Minibinder variants against a Bifidobacterium DNA binding HTH domain-containing protein

The surface that the binder covered on its target, a DNA binding HTH domain-containing protein from Bifidobacterium, was a patch of helices and loops where valine, leucine and aromatic side chains lay among charged ones. The binder was a helical miniprotein of 72 residues.

Target sequence: MDSITTVNLLTTARLGVSHLHTAQMGISMQSMDSMKYSATVAKRVDKALSSAKFSVSEASEKSGIPRVTLTRRLRYPASSPFTVRELHQIAEAIGCDVSEFFVRDKKS

Starting binder sequence: SREELFEIARVILKILEIRQRQTGSERVARAIRRFQARVREISGDEEALRRYLSKFLDGPAPADILVALLNQ

In silico complex, binder last:
Amino acid sequence: MDSITTVNLLTTARLGVSHLHTAQMGISMQSMDSMKYSATVAKRVDKALSSAKFSVSEASEKSGIPRVTLTRRLRYPASSPFTVRELHQIAEAIGCDVSEFFVRDKKS
Amino acid sequence: SREELFEIARVILKILEIRQRQTGSERVARAIRRFQARVREISGDEEALRRYLSKFLDGPAPADILVALLNQ
Repeated sequence: MDSITTVNLLTTARLGVSHLHTAQMGISMQSMDSMKYSATVAKRVDKALSSAKFSVSEASEKSGIPRVTLTRRLRYPASSPFTVRELHQIAEAIGCDVSEFFVRDKKS
Repeated sequence: SREELFEIARVILKILEIRQRQTGSERVARAIRRFQARVREISGDEEALRRYLSKFLDGPAPADILVALLNQ
């Protein structure tokens, strides 16, 4: 058994959890906005897929994201938000710029 | 490939720049500076760049979360 590697992973996870706990509390206060923004991102992805005439199955195949995962991102974005990697993969698959998933140009 | 990693870095920068334009936030400006400086510092090392960018790639995409992570 690799105790040092296991401790290192647990320490990293605990430091990550400790940072996630402090950042999670801060992220939780911002995550009310982030959960709303995660839903906005998912809505824009869904719209982009429709505009490009991609079904979820086709998007899954071309992006390499499992269909179950993609469906979960689209249906439950607050608890299962898209990752940066997934948004990049989808943008490449449908031939759009990833900025389309984030644009909230208030005016200018 | 290193080219793909630079494209991913460009994606992260786009997300942050959109947020900066929307908010004018010093926290976002600091995040952009830290990210650019780090990418520039390690740009010659594909494995280091991949390791660094992977910290953000597998996390949630909303800009506020990215800013918080980059400003730690």

Every structure and binding effect described here was computed, not measured. Each variant was made from the best design so far, called the parent, and compared with it.

I18L/A61L changed two binder positions. Ile18 in helix 1 had touched target Ser99 and Phe102, while loop residue Ala61 had formed a backbone hydrogen bond with target Phe82 and nestled against Thr83, Val84 and Leu87. In silico, the pair lowered affinity, and it was dropped. The variant could not be placed reliably on the target. Leucine may have been too large for the space around position 61, but neither change was tested alone.

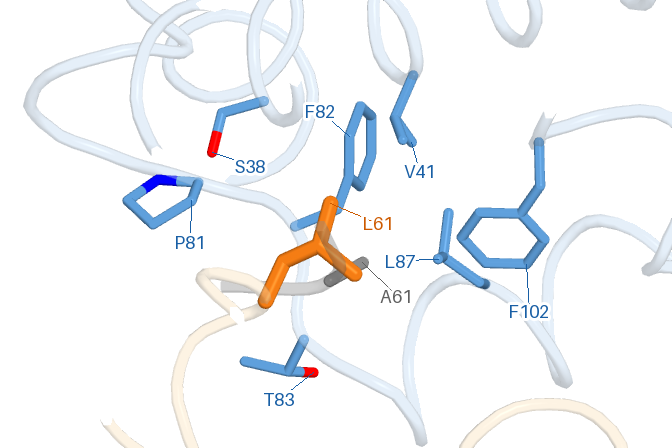
A61L beside target Phe82, Thr83, Leu87 and Phe102, with the old side chain gray, the new one orange and target residues blue. The close-ups each come from a single predicted structure, whose polar contacts are dashed; the description keeps to bonds found in a majority of the models.

G59A added a methyl group to a loop glycine whose backbone had hydrogen-bonded to that of target Val84. When it was introduced, the predicted complex was about as tight as before, and the parent stayed. The bond survived, although the binder shifted and its Pro62 left target Ser34. The loop apparently had room to adjust.

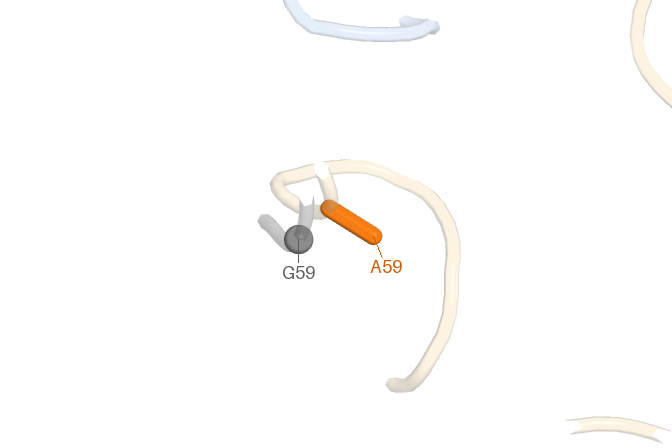
G59A, with the old binder laid onto the new pose and no target residue close enough to draw.

V11K put a long, positively charged side chain in helix 1, where valine had touched target Val98. Against the parent, this variant won on predicted affinity by a wide margin and became the new parent. Lys11 lay against target His88 and made a hydrogen bond to it involving the backbone. The binder shifted, bringing its Lys14 and Ile18 onto target Val98 and taking its Pro62 off target Ser34. The polar contact and the new seating may both have helped.

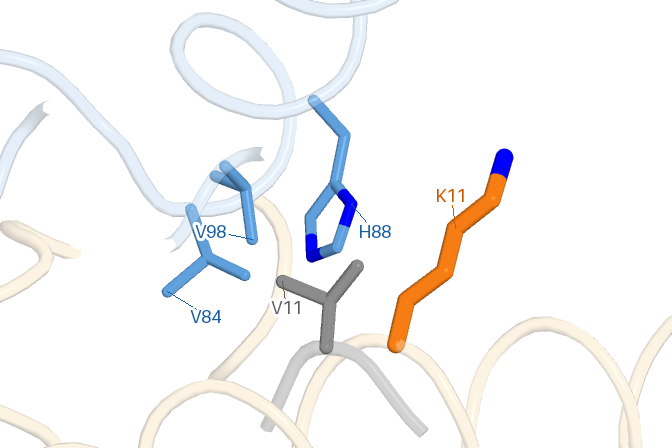
V11K with target Val84, His88 and Val98.

K11V/E17Q removed the lysine bonded to target His88 and neutralized Glu17, a helix 1 residue with no steady target contact. In silico, affinity fell sharply, so Lys11 was kept. Val11 returned to target Val98, and the binder moved, its Lys14 and Ile18 losing that residue. This mirrored the preceding result and suggested that the reversal was costly, though E17Q was not tested separately.

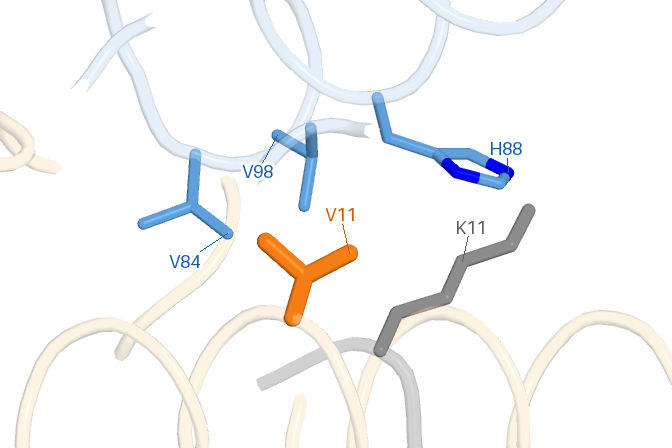
K11V with target Val84, His88 and Val98.

P60Y replaced the loop proline that had rested on target Pro81. With tyrosine there, the modelled complex was much weaker, and proline stayed. Tyr60 still reached Pro81, but the binder shifted and lost hydrogen bonds from its Leu57 to target Val84 and from its Arg19 to target Tyr37. The rigid proline ring probably helped hold the neighboring backbone in shape.

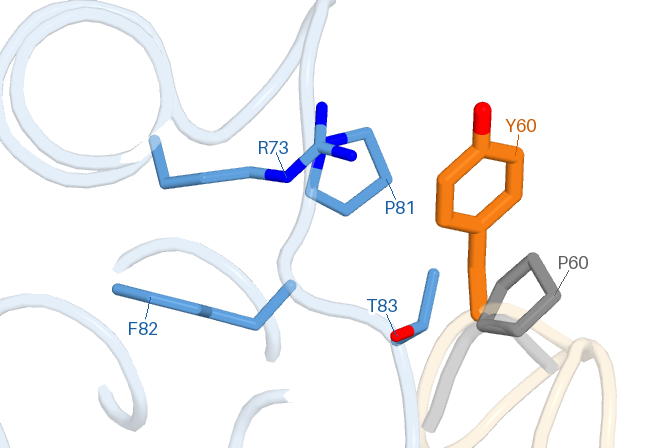
P60Y with target Arg73, Pro81, Phe82 and Thr83, the old binder laid onto the new pose.

Q22I removed a helix 1 amide that had hydrogen-bonded to the backbone of target Val103. The variant roughly tied with the parent on computed affinity and was not kept. Ile22 leaned on target Phe102 and Arg104, while binder Arg19 lost its bond to target Tyr37. Added nonpolar contact may have offset the lost hydrogen bonds.

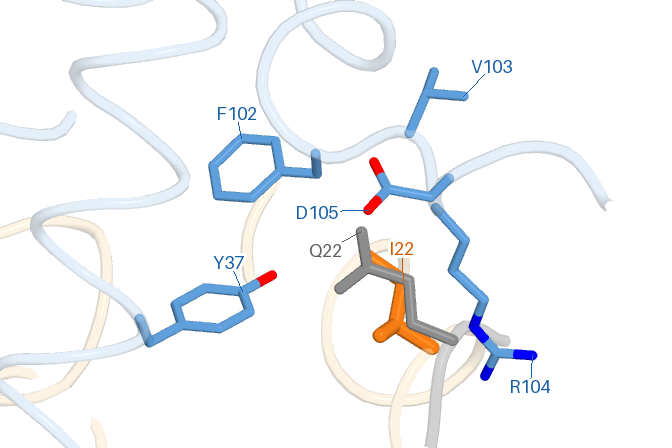
Q22I with target Tyr37, Phe102, Val103 and Arg104.

G59A was tried on the Lys11 parent, where the glycine again bonded to the backbone of target Val84. In silico, it lowered affinity, and glycine stayed. The backbone bond held and binder Lys11 gained a salt bridge to target Glu92, but binder Arg19 lost its bond to target Tyr37. These contacts did not clearly explain why a previously neutral change now carried a cost.

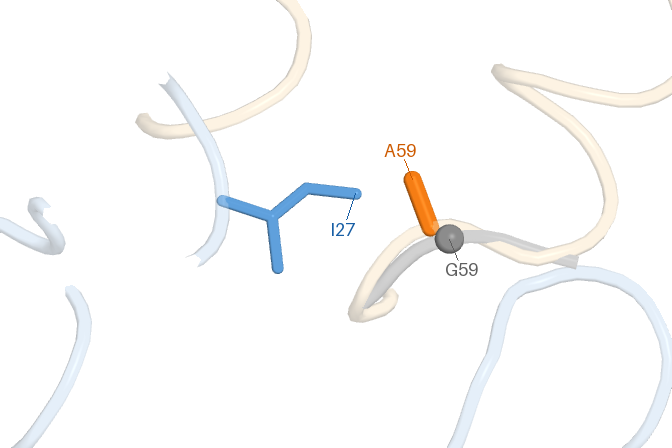
G59A with target Ile27, the old binder laid onto the new pose.

K11L exchanged the lysine at target His88 for a branched hydrophobic residue. When it was introduced, the predicted complex was far weaker, and the parent stood. Leu11 touched target Val84, His88 and Val98 but made no hydrogen bond, and binder Lys14 and Ile18 came off Val98. Broader hydrophobic contact seemingly could not replace the arrangement that lysine supported in this parent.

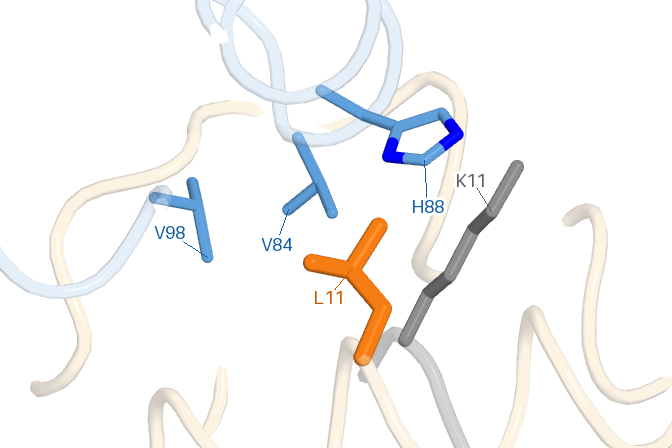
K11L with target Val84, His88 and Val98.

I18N put a small polar amide in helix 1, where isoleucine had covered target Val98, Ser99 and Phe102. The variant lost heavily to the parent on predicted affinity and was discarded. No dependable model of the complex emerged. A plausible reason was that asparagine, which needs hydrogen-bond partners once removed from water, suited this largely nonpolar spot poorly.

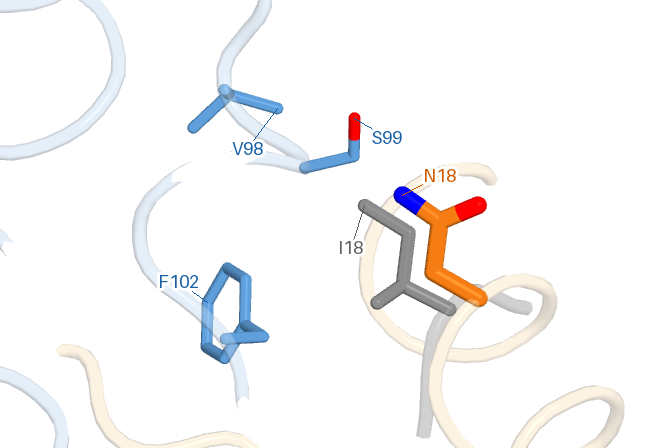
I18N with target Val98, Ser99 and Phe102, the variant laid onto the earlier design's pose.

D58E lengthened the helix 3 acid that had formed a salt bridge with target Arg85. In silico, affinity was essentially unaltered, and aspartate stayed. Glu58 kept the bridge and also lay against the arginine, suggesting that either length could deliver the negative charge.

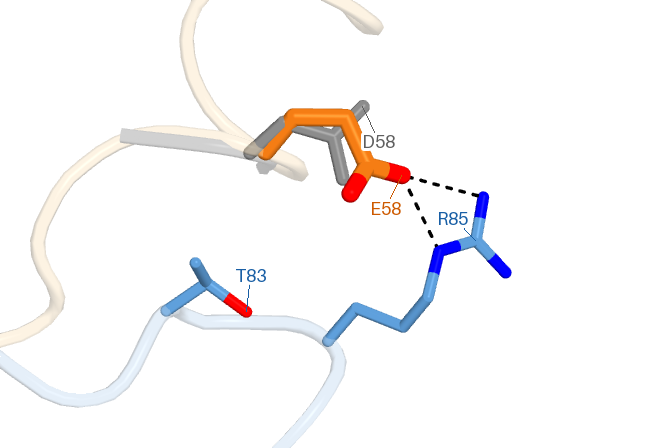
D58E with target Thr83 and Arg85.

G59K/A63I changed the loop glycine bonded to target Val84 along with Ala63, a helix 4 residue with no steady target contact. With both introduced, the modelled complex was much weaker, and neither was kept. Lys59 retained the backbone bond and Ile63 reached target Phe102, but binder Ala61 left target Leu87 and binder Ile18 left target Val98. Either larger side chain could have disturbed the fit of the loop.

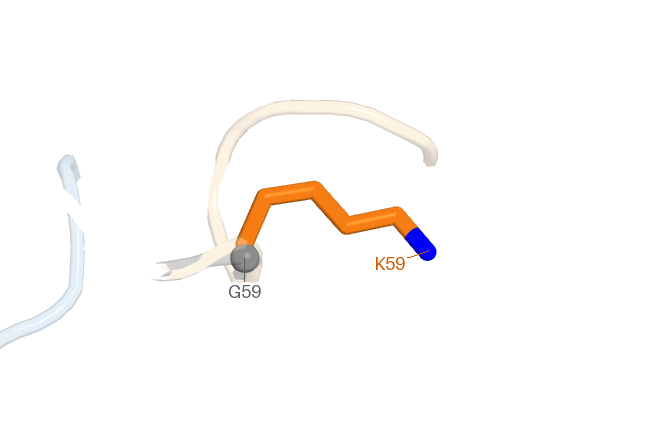
G59K, with no target residue close enough to draw.

L57F placed an aromatic ring in helix 3, where leucine had touched target Val84 and Arg85 and shared backbone hydrogen bonds with both. The variant beat the parent on predicted affinity and was carried forward. Phe57 kept all those contacts, and binder Lys11 gained a salt bridge to target Glu92. That bridge had also appeared in losing variants, so fuller coverage by the ring was perhaps the better explanation.

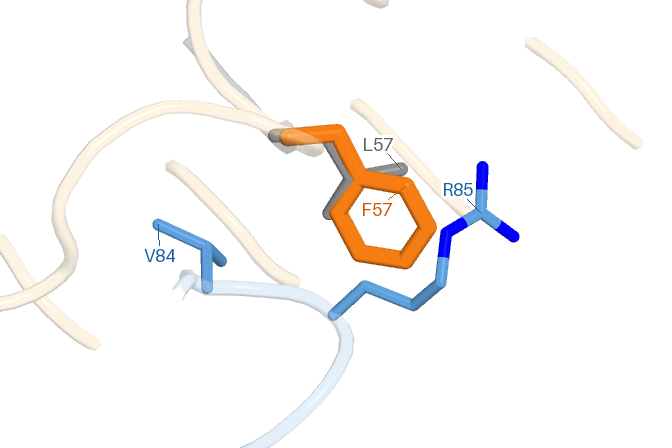
L57F with target Val84 and Arg85.

K11V/A63P replaced the lysine engaging target His88 and Glu92, together with Ala63, which still had no steady partner. In silico, the pair raised affinity, and the variant became the parent. Val11 touched His88, Pro63 settled against target Tyr37 and Phe102, and binder Phe57 extended to His88. Proline sits well against aromatic rings and at the start of a helix, which may have made lysine dispensable, but A63P was never tested alone and the gain belonged to the pair.

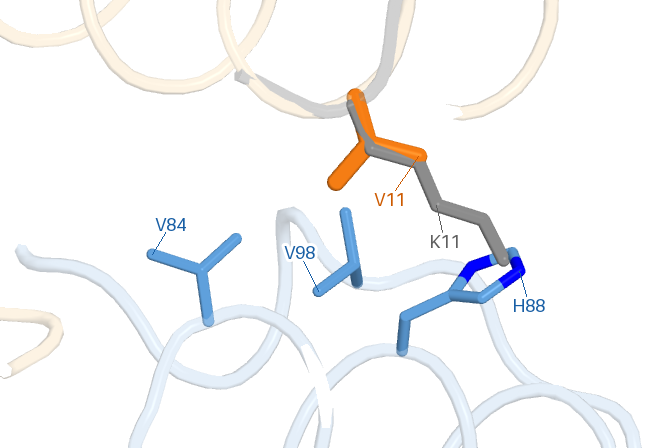
K11V with target Val84, His88 and Val98, the old binder laid onto the new pose.

T23F/G59A changed a helix 1 threonine that had grazed target Lys107 and the loop glycine bonded to target Val84. With the pair introduced, the predicted complex was about as tight, and the parent was retained. Phe23 lay against Lys107 and Ala59 kept the backbone bond, while binder Ala61 lost contact with Val84. The changes may each have been neutral or may have cancelled out.

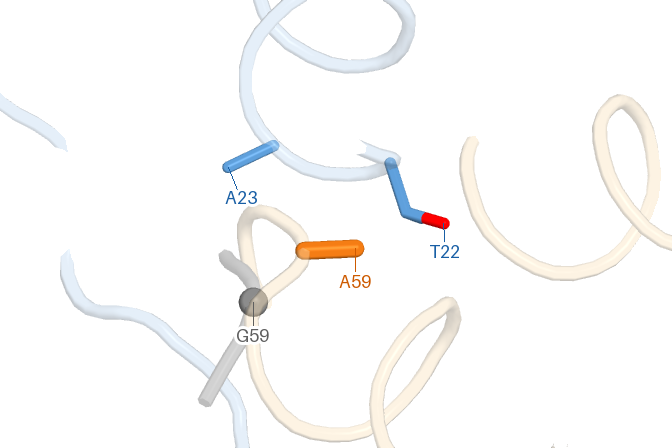
G59A with target Thr22 and Ala23.

L66I moved the branch point of a helix 4 side chain that had rested on target Val84. The variant was about level with the parent on computed affinity, and leucine stayed. Ile66 only brushed Val84, which suggested that close contact here contributed little.

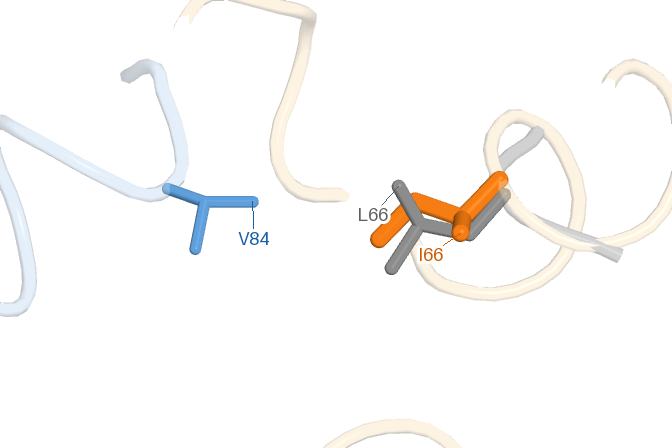
L66I with target Val84.

Q22R/F57Q changed Gln22, which had touched target Val103 and bonded to the backbone of Lys107, and Phe57, which had covered target Val84, Arg85 and His88. In silico, affinity dropped steeply, and the pair was discarded. Arg22 found no steady partner, and Gln57 held on only to Arg85. The binder shifted, breaking the salt bridge from its Lys14 to target Asp97. Losing the ring was a plausible cause, though Q22R could also have contributed.

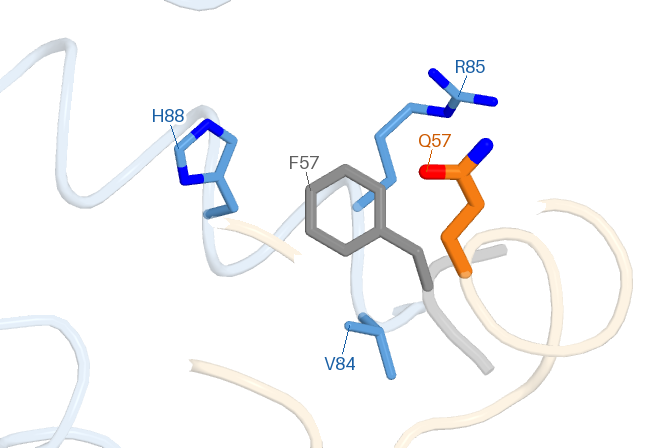
F57Q with target Val84, Arg85 and His88.

V11F enlarged the helix 1 valine that had touched target His88. When it was introduced, the modelled complex was weaker, and valine stayed. Phe11 reached target Val84, Leu87, His88 and Val98, but binder Ile18, Gln22 and Ala61 lost target Arg104, Val103 and Phe102, respectively. As with leucine earlier, a larger hydrophobic residue here seemed to gain local contact at the expense of the fit elsewhere.

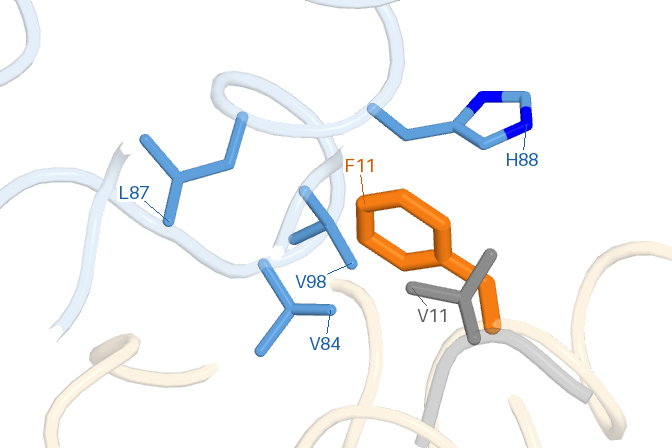
V11F with target Val84, Leu87, His88 and Val98.

R19S shortened a helix 1 arginine that had only skimmed target Tyr37. The variant lost to the parent on predicted affinity and was set aside. Ser19 had no steady contact, binder Pro62 came off Tyr37, and binder Ile18 traded target Arg104 for Phe102. Arginine had hydrogen-bonded to Tyr37 in earlier parents and may have helped position its ring.

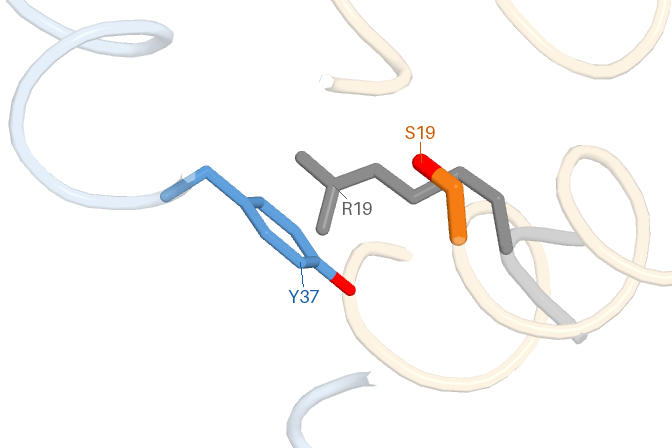
R19S with target Tyr37.

F56Y/A61W changed Phe56 in helix 3, which had lightly touched target Val84, and Ala61, which had bonded to the backbone of target Phe82 while tucked among Val84, Leu87 and Phe102. In silico, the pair greatly lowered affinity, and the parent stayed. Tyr56 remained marginal, whereas Trp61 lost the backbone bond and only grazed Val84 and Phe102. Tryptophan probably did not fit, although its effect was not isolated.

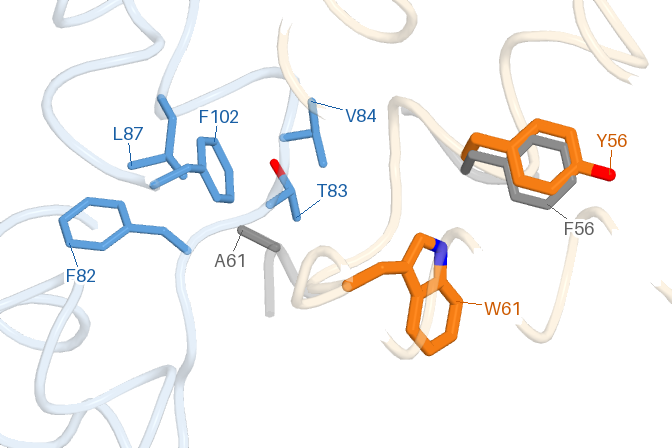
A61W and F56Y with target Phe82, Thr83, Val84, Leu87 and Phe102.

The best design overall was the K11V/A63P variant of the Phe57 parent, which differed from the start only by L57F/A63P. Its predicted binding was far better than that of the start, and its interface was modelled with confidence.

Best binder sequence: SREELFEIARVILKILEIRQRQTGSERVARAIRRFQARVREISGDEEALRRYLSKFFDGPAPPDILVALLNQ

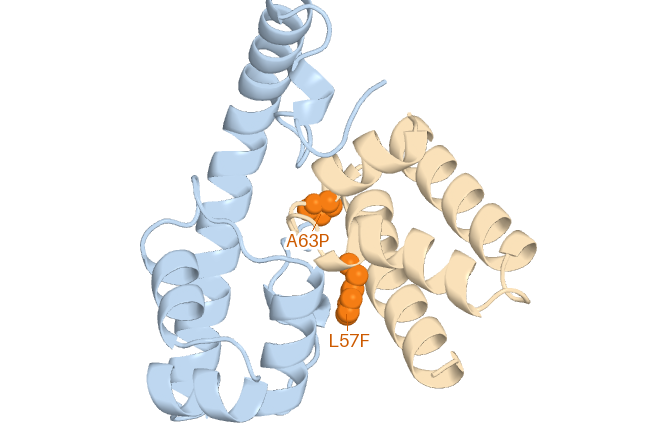
The whole final complex, with the target pale blue, the binder pale orange and side chains that differ from the start as orange spheres.

The predictions favored a binder whose residues 57 to 61 made backbone hydrogen bonds with target Phe82, Val84 and Arg85. That stretch did best with phenylalanine at 57, either acid at 58 facing target Arg85, glycine at 59, proline at 60 and a small alanine at 61. Helix 1 supplied the other main contacts, with Lys14 paired to target Asp97, hydrophobic isoleucines at 15 and 18, and arginine at 19 near target Tyr37. Position 11, beside target His88, depended on context: lysine was strongly favored while 63 was alanine, but valine combined with proline at 63 did better still.

The predictions disfavored large hydrophobic residues at binder position 11, asparagine at 18, serine at 19 and tyrosine at 60. Paired changes that included a bulky residue at 59 or 61, or glutamine at 57, also fared poorly, and alanine at 59 was at best neutral. Positions 22 and 66 both tolerated isoleucine. Extra contact at one position was no sign of better predicted binding when the loop or helix 1 lost its seating.